# Recognition of a Brevundimonas response regulator by a nanobody

The target is a response regulator from Brevundimonas.

Target sequence: MDLTTLPLTTSSAERWAGPCDGTSRRAELPWSLDVLAVDDDAADTALIMEILRRHPRVRDVISSLTPEDALYRLAKRGFHPNLVLLDLNMPKVNGFTFLKALRQVPWLRRTPVVMLTTSRHPHDLERAHETDIMRYMVKPDSFDEMELRINGVIRQLVVRS

Starting nanobody, numbered sequentially along the chain: QVQLQESGGGLVQPGGSLRLSCAASGSTFSDLTFGWYRQDPGKGRELVALISDSLRALYAGSVKGRFTISRDNAKNTVYLEMSSLKPEDTAVYYCNAIPLYGGRPGKQFWGQGTQVTVSS

This is the structural model for those sequences.
């Protein structure tokens, strides 16, 4: 008797290929995002939080204005984000330095990190390409463009999960 | 305990310019994020621009390149410089103060609004 025919052809994999790609708010999605956002700017943080809280794929969001607070929350609460949005240019501890600290947390070693930054500096872009991150995104100063870019990141994660 | 008072609205021809001011009173101006909202006739209130305490400025796509938000912490004043004005920019413009602590928004404070009318 062949067991690979019955369970594999009717399994959850076929449900993942449904018609929910970007056009429906129906919540038959196989997983949800728990997002950590670390950004020292209050306006960017407010906008990012609003976008994430409204997104149907996002279950929980924690934001921190400093890397120190982010590490404290990760350690104290046991929050296990499956996406990190990380500002590069922060006082005292930049985003590359903070990423190194994140990767010392065992359950965050392979967690996707997206660098969100106002920097267009070639050195930062080059360093980002040599760093274990999913994407380097220059933060736009347009509300609509920020939402489009964050939605694009989330869509990319869903396709590759 | 922030009170906001807008000024600088008025009637202007298409292509013209205006500078809106928002005078804030209270003890925490430098810690606040400020926004300008507008309410078009027959529509809901729209966020137009934001500026944080670090001077990061964010804009709606419809005004980017034409409007500039700024702040003067010494004068406790937020500005919206509007240029290349269009009839579609006709609205009541509201100043808004947004306390944000640890990434969590607090109670927002609003001014009473100032009318901008763009008409030939």
């Amino acid at each position: 008797m062949d067991l690979t025919t019955l369970p594999l052809t009717t399994s959850s994999a076929e449900r993942w290929a449904g018609p929910c790609d970007g056009t429906s708010r129906r919540a038959e999605l196989p997983w949800s995002l728990d997002v950590l956002a670390v950004d020292d700017d209050a306006a960017d943080t407010a906008l990012i939080m609003e976008i994430l809280r409204r997104h149907p794929r996002v279950r929980d969001v924690i934001s921190s204005l400093t890397p120190e607070d982010a590490l404290y929350r990760l350690a104290k609460r046991g929050f296990h984000p499956n996406l990190v949005l990380l500002d590069l240019n922060m006082p005292k501890v930049n985003g590359f330095t903070f990423l190194k600290a994140l990767r010392q947390v065992p359950w965050l070693r392979r967690t996707p990190v997206v660098m969100l930054t106002t920097s267009r500096h070639p050195h930062d872009l080059e360093r980002a390409h040599e760093t274990d991150i999913m994407r380097y995104m220059v933060k736009p100063d347009s509300f609509d463009e920020m939402e489009l870019r964050i939605n694009g990141v989330i869509r990319q994660l869903v396709v590759r999960s | 305990q922030v009170q906001l008072q807008e000024s600088g609205g008025g009637l202007v021809q298409p292509g013209g310019s205006l500078r809106l001011s928002c005078a804030a009173s209270g003890s925490t101006f430098s810690d606040l994020t400020f926004g300008w909202y507008r309410q078009d006739p027959g529509k809901g209130r729209e966020l137009v621009a934001l500026i944080s305490d670090s001077l990061r400025a964010l804009y709606a796509g419809s005004v980017k390149g034409r409007f500039t938000i700024s702040r003067d912490n010494a004068k406790n004043t937020v500005y919206l410089e509007m240029s290349s004005l269009k009839p579609e920019d006709t609205a009541v413009y509201y100043c808004n103060a947004i306390p944000l602590y640890g990434g969590r928004p607090g109670k927002q404070f609003w001014g009473q609004g100032t009318q901008v009318t763009v008409s030939s």

Every structure and effect described here is predicted by computation rather than measured.

## L to F at position 100

In the starting binder, L100 of CDR3 rests against A42 and T45 in a target helix. With phenylalanine in its place, predicted affinity increases, and the mutant becomes the working design. F100 keeps both contacts and also reaches target A46, probably because a broad ring covers more of this patch of small side chains.

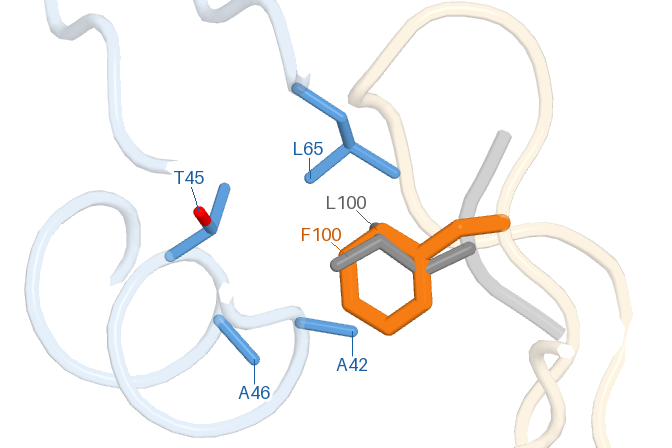
L to F at position 100 beside target A42, T45, A46 and L65, with the old side chain gray, the new one orange and target residues blue. Throughout, dashed lines are the polar contacts of just the one model drawn; the discussion ignores those that don't recur across predictions.

## A to T at position 57, G to S at 106, Q to H at 108

Binder A57 in CDR2 only grazes target D141, while G106 and Q108 in CDR3 have no lasting partner. The predicted loss is large, and the mutations are dropped. None of the new residues adds a contact, yet the binder shifts: its G103 and R104 engage target S63, D60 and I62, while its F100 leaves target A42. Contacts at the mutated sites do not explain the result.

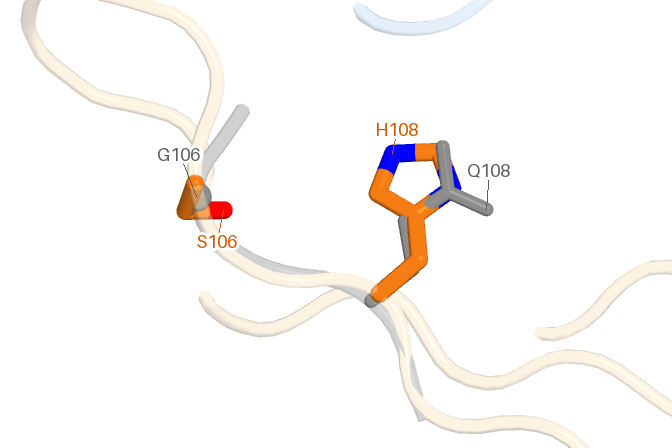
Q to H at position 108 and G to S at 106, with no target residue near enough to draw.

## T to L at position 33, L to F at 50, F to N at 100, G to T at 106

Binder T33 in CDR1 touches target A43, L50 in CDR2 meets target F143, and F100 covers its helical patch; G106 is free. Predicted affinity decreases sharply, so the working design stands. No reliable bound arrangement emerges. Enlarging two contact residues while trading a ring for a polar amide may spoil the fit, but the effects cannot be separated.

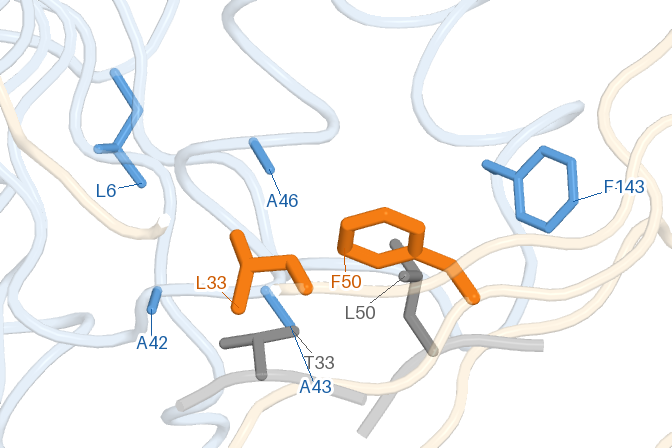
L to F at position 50 and T to L at 33, near target A42, A43, A46 and F143.

## L to F at position 58

L58 in the binder's CDR2 nestles among target A43, L47, D141 and F143. Phenylalanine here is predicted to diminish binding, and leucine stays. The ring touches target A43, D44 and L47 but gives up D141 and F143. The binder also moves, breaking the hydrogen bond from its S52 to target D41. This site seems to suit a branched side chain better than a larger, flat one.

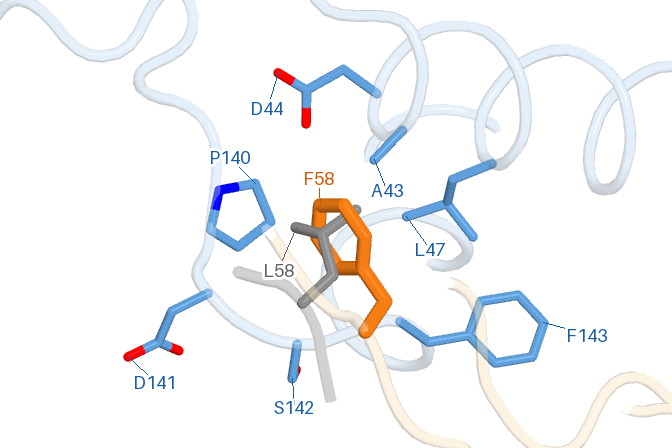
L to F at position 58 among target A43, D44, L47, D141 and F143.

## Y to D at position 101, R to E at 104, K to E at 107

In the binder's CDR3, Y101 and K107 make no persistent contact, and R104 lies near the likewise positive target R73. The mutant shows a predicted gain, and all three mutations are carried forward. E104 forms salt bridges with target R53 and R73 and a hydrogen bond to the backbone of target S63. D101 merely brushes R73, and E107 stays free. Turning repulsion into attraction at 104 is the likeliest cause, although that mutation is not tested alone.

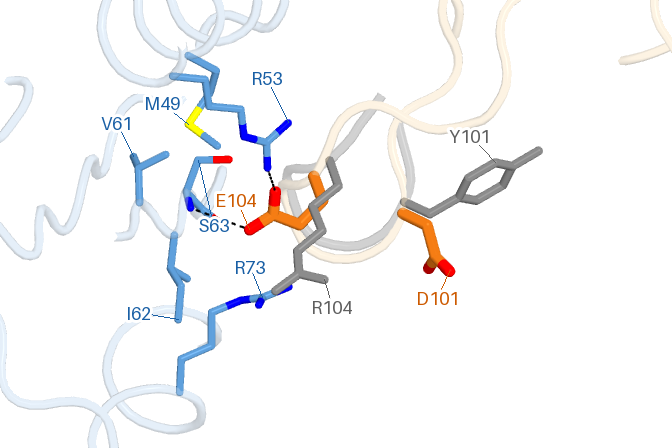
R to E at position 104 and Y to D at 101, with target R53, S63 and R73.

## R to K at position 56

R56 in the binder's CDR2 lies against target D41, forms a salt bridge with D44 and donates a hydrogen bond to the backbone of P140. Lysine brings a large predicted loss and is not kept. The salt bridge survives, but the P140 bond disappears, K56 sits near the positive target K139, and binder Y59 loses its backbone bond to target D141. Arginine's branched guanidinium group apparently links partners that a single amine cannot.

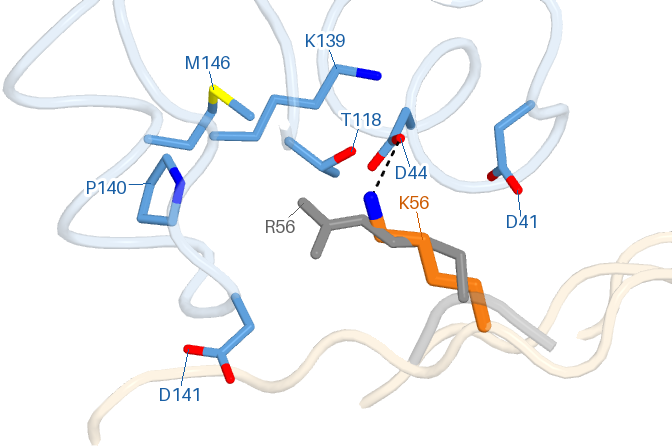
R to K at position 56 near target D41, D44, K139 and P140.

## T to R at position 33, S to N at 54, A to H at 57, G to S at 102

Binder T33 now touches target A42 and A43, and A57 skims target D141. Hydrogen bonds run from binder S54 to target D41 and from the backbone of binder G102 to target R73. Together, the mutations are predicted to diminish binding greatly, and none is retained. The complex cannot be modelled with confidence. Crowding by arginine at 33 is one possible cause among several.

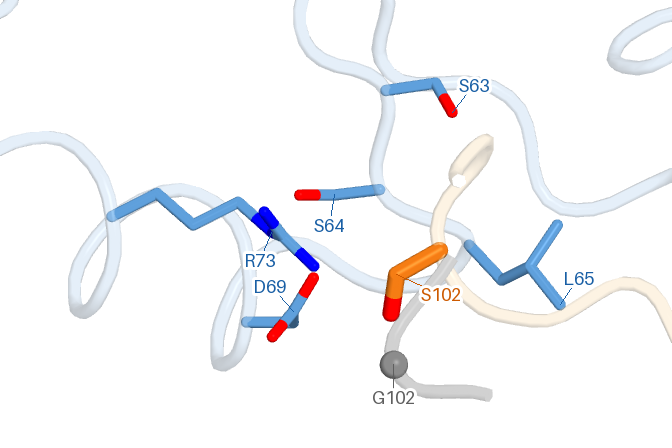
G to S at position 102, overlaid on the working design's pose near target S63, L65, D69 and R73.

## R to L at position 56

Leucine replaces the binder arginine that links target D41, D44 and P140. Predicted affinity decreases steeply, and R56 remains. The mutant finds no convincing placement on the target. Leucine can supply neither a salt bridge nor a side-chain hydrogen bond, which probably makes it a poor match for this acidic site.

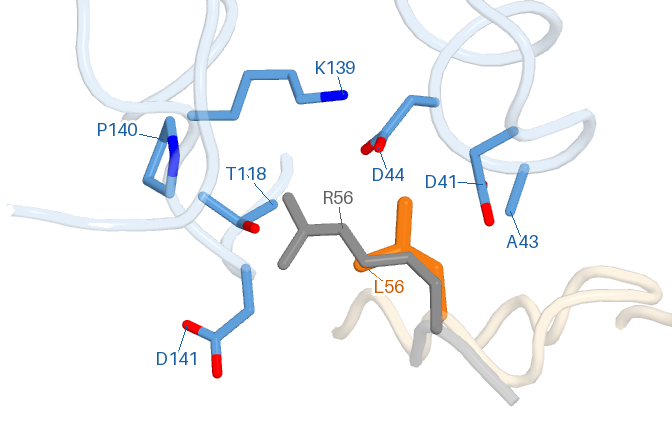
R to L at position 56, overlaid on the working design's pose near target D41, D44 and P140.

## L to F at position 58, Y to N at 59, G to D at 102

Binder L58 sits by target L47 and F143, Y59 pairs its backbone with those of target D141 and F143, and G102 bonds to target R73. A large predicted loss follows, leaving the working design unchanged. No dependable pose is available to interpret. Phenylalanine at 58 is already unfavorable alone and plausibly contributes here.

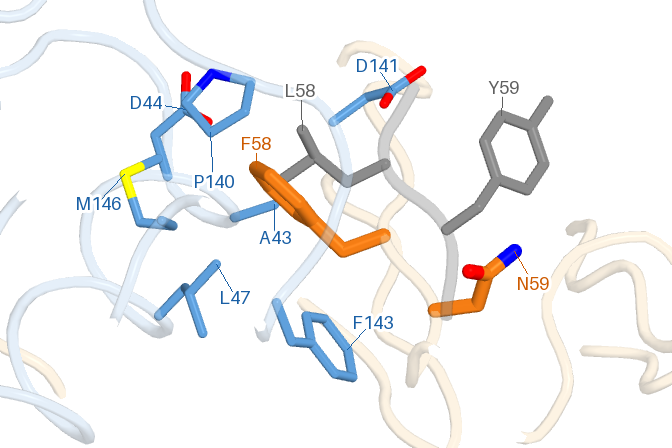
L to F at position 58 and Y to N at 59, beside target L47, D141 and F143.

## S to A at position 52

S52 in the binder's CDR2 forms a hydrogen bond with target D41 and touches A43. Removing its hydroxyl is predicted to diminish binding markedly, so serine is kept. A52 fits against target A42 and A43 but cannot bond to D41. This single mutation suggests that the hydrogen bond is worth much more than a little extra nonpolar contact.

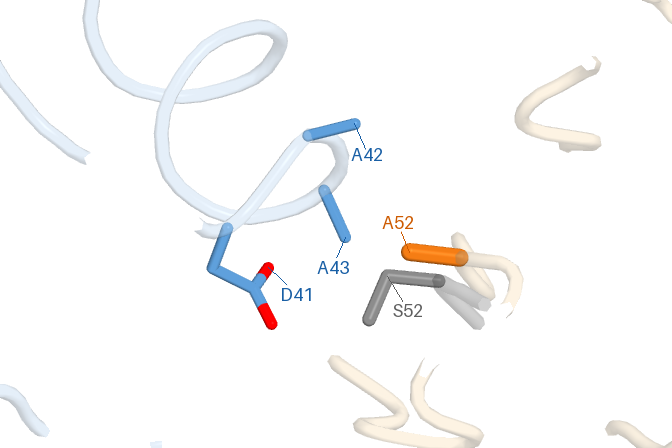
S to A at position 52 with target D41, A42 and A43.

## T to S at position 28, S to K at 54, P to R at 99, Q to H at 108

Of these binder residues, only S54 in CDR2 engages the target, through its hydrogen bond to D41; T28 in CDR1 and P99 and Q108 in CDR3 have no stable partners. The combination is predicted to boost binding and becomes the working design.

K54 reaches target D40, making both a salt bridge and a hydrogen bond to its backbone, while the other new residues remain unengaged. Elsewhere, binder S52, E104 and P105 gain contacts with target A42, I62 and A46, respectively, and binder F100 lets go of A46. The added charge pair is a plausible explanation, though no mutant isolates it.

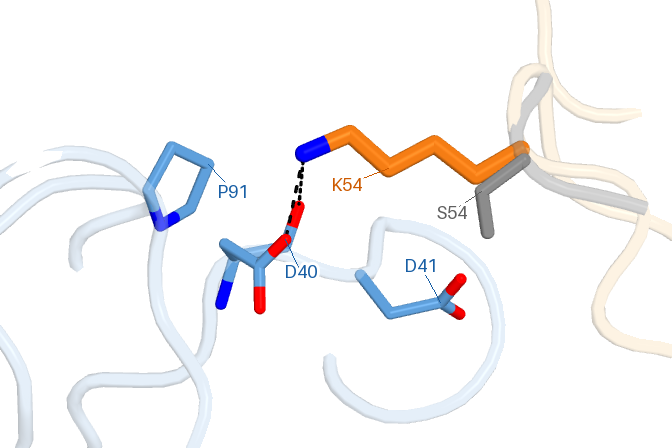
S to K at position 54 near target D40, D41 and P91.

## K to Y at position 54, G to Q at 102, G to M at 103

Binder K54 pairs with target D40, while the backbones of binder G102 and G103 bond to target R73 and S63. Predicted affinity decreases greatly, and the mutant is set aside. Its position on the target is uncertain. Tyrosine removes the charge that suits D40, and side chains in place of the glycines may hinder the turn of CDR3.

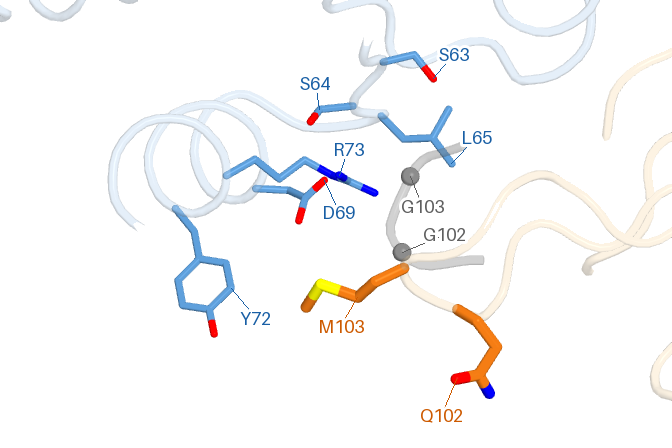
G to M at position 103 and G to Q at 102, overlaid on the working design's pose near target S63, D69, Y72 and R73.

## D to W at position 53, D to Y at 101, G to L at 103

Binder D53 in CDR2 and D101 lightly touch target A42 and R73, respectively, and G103 bonds to target S63. The result is a large predicted loss, and nothing is carried forward. W53 now leans on A42 and L103 on R73, while Y101 has no partner. The binder shifts, losing the S63 bond and the bond from its K54 to the backbone of target D40. The added bulk seems to displace more useful polar contacts.

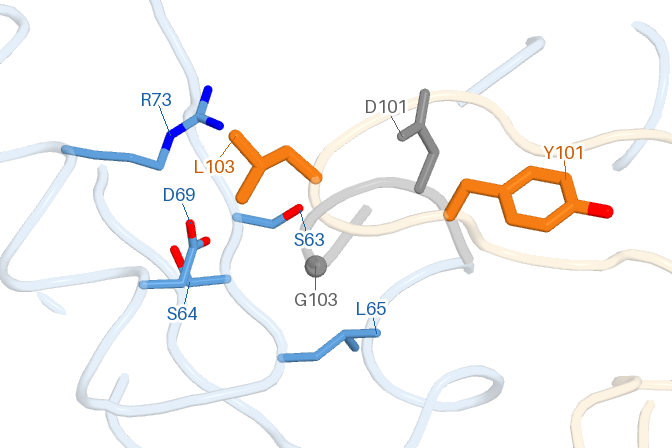
G to L at position 103 and D to Y at 101, with target S63, L65, D69 and R73.

## L to Q at position 58, G to R at 103, P to L at 105

Binder L58 occupies its largely nonpolar site, G103 holds target S63, and P105 in CDR3 rests on target A46 and M49. These mutations are predicted to diminish binding severely and are discarded. No trustworthy complex results. A polar amide at 58 and a positive charge near target R73 could each be costly.

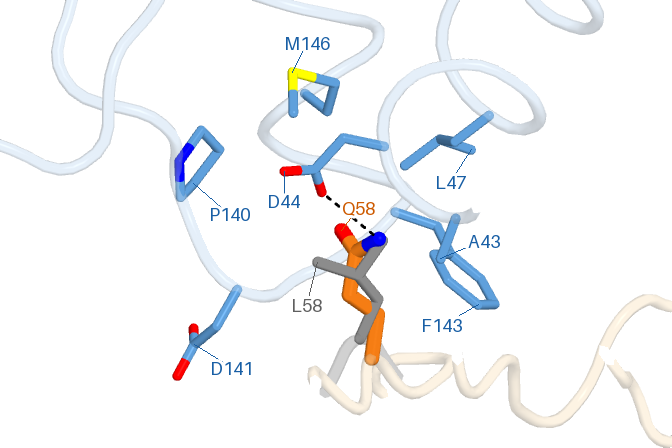
L to Q at position 58 among target A43, L47, D141 and F143.

## T to V at position 33, G to Q at 102, G to P at 103, P to L at 105

Binder T33 meets target A42 and A43, the two glycines bond to target R73 and S63, and P105 covers target A46 and M49. Predicted affinity decreases, and the working design holds. V33 preserves the threonine's contacts, but both backbone bonds vanish: Q102 only skims R73, and P103 lies against it. L105 leaves its helical patch and scarcely reaches target R53. Binder K54 also loses its hydrogen bond to target D40. The altered CDR3 looks a more likely cause than the valine.

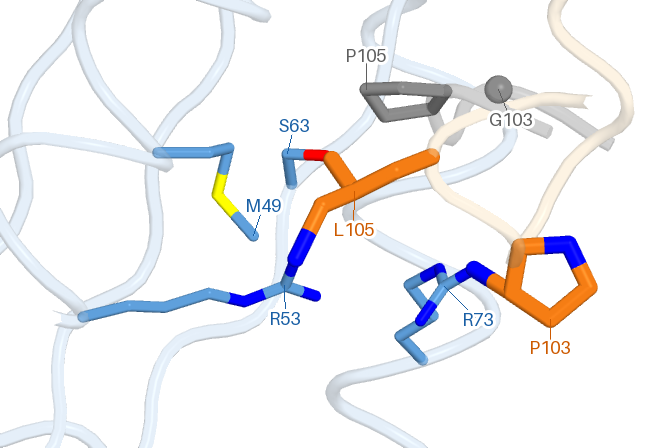
G to P at position 103 and P to L at 105, near target M49, R53, S63 and R73.

## S to K at position 52

Binder S52 bonds to target D41 and now touches both A42 and A43. With lysine, the predicted loss is large, so serine stays. K52 retains only the A42 contact and forms no salt bridge with D41. Binder K54 loses its hydrogen bond to target D40, and R56 its contact with D41. Taken with the alanine mutant, this suggests that the site needs both small size and a hydrogen-bond donor.

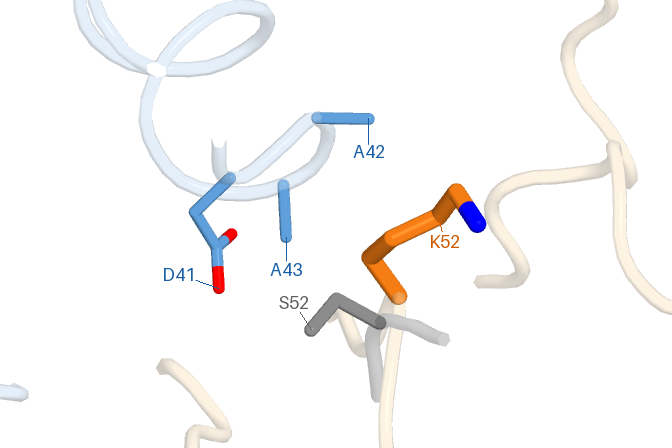
S to K at position 52 beside target D41, A42 and A43.

## D to E at position 101

Binder D101 makes only glancing contact with target R73. Predicted affinity is essentially unchanged by the longer acid, and aspartate is retained. E101 has no consistent partner, which implies that the brush with R73 contributes little.

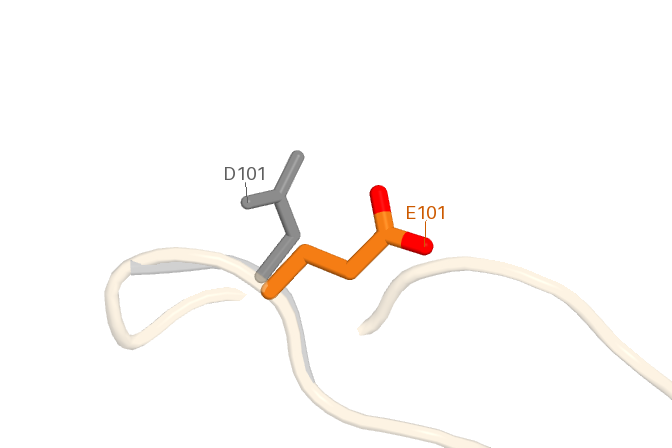
D to E at position 101, with no target residue near enough to draw.

## R to K at position 56, alongside K54

In the present working design, binder R56 touches target D41, D44 and D141, with its salt bridge to D44 and its bond to the P140 backbone intact. Lysine again produces a predicted loss, though a less severe one, and is not adopted. As before, it keeps the salt bridge, misses P140 and approaches target K139. Positive charge alone appears insufficient here.

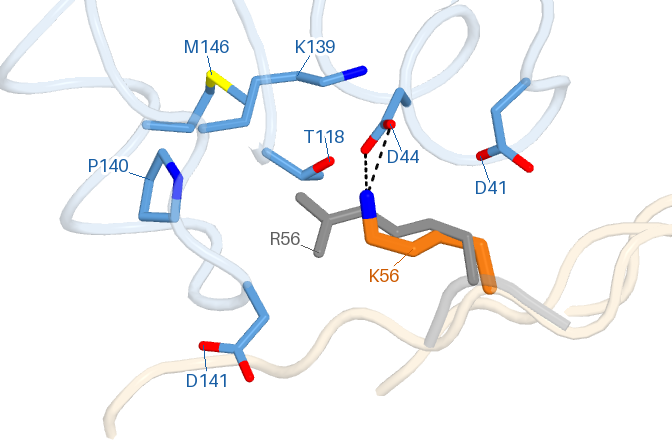
R to K at position 56 with target D41, D44, K139, P140 and D141.

## The final design and what the target favors

The best design carries S28, K54, R99, F100, D101, E104, E107 and H108, and its predicted affinity is far above that of the start. Its interface is modelled with confidence.

Final sequence: QVQLQESGGGLVQPGGSLRLSCAASGSSFSDLTFGWYRQDPGKGRELVALISDKLRALYAGSVKGRFTISRDNAKNTVYLEMSSLKPEDTAVYYCNAIRFDGGEPGEHFWGQGTQVTVSS

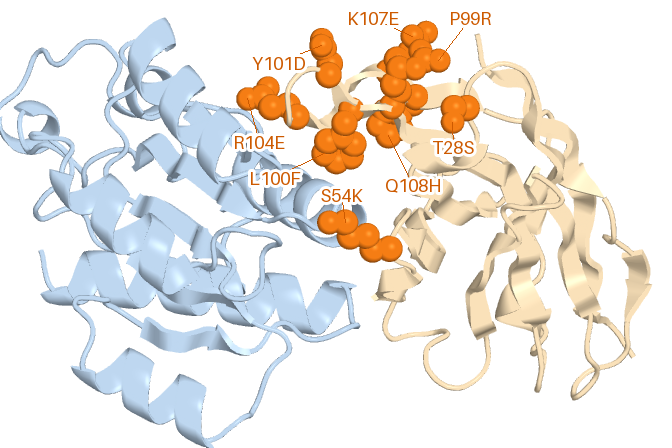
The final complex, with the target pale blue, the binder pale orange and side chains that differ from the start as orange spheres.

The predictions favor a CDR2 closely matched to the target's acidic patch: a small hydroxyl at binder position 52 for target D41, arginine at 56 for target D44 and the P140 backbone, and probably lysine at 54 for target D40. Beside them, leucine is preferred to phenylalanine at 58. It joins binder L47, L50 and A60 around target F143, while the backbone of binder Y59 pairs with target D141 and F143, and binder K64 forms a salt bridge with D141.

In CDR3, the predictions favor an aromatic ring at 100 over target A42, T45 and L65. Evidence from combined mutations also supports an acid at 104 between target R53 and R73, glycines at 102 and 103 for their backbone hydrogen bonds, and proline at 105 against target A46 and M49. Position 101 accepts either acid.

The changes to avoid, by the same predictions, are removing the hydroxyl or adding length at 52, replacing arginine at 56 even with lysine, and placing a phenyl ring at 58. Side chains on the glycine pair and positive charge facing target R73 also appear unfavorable.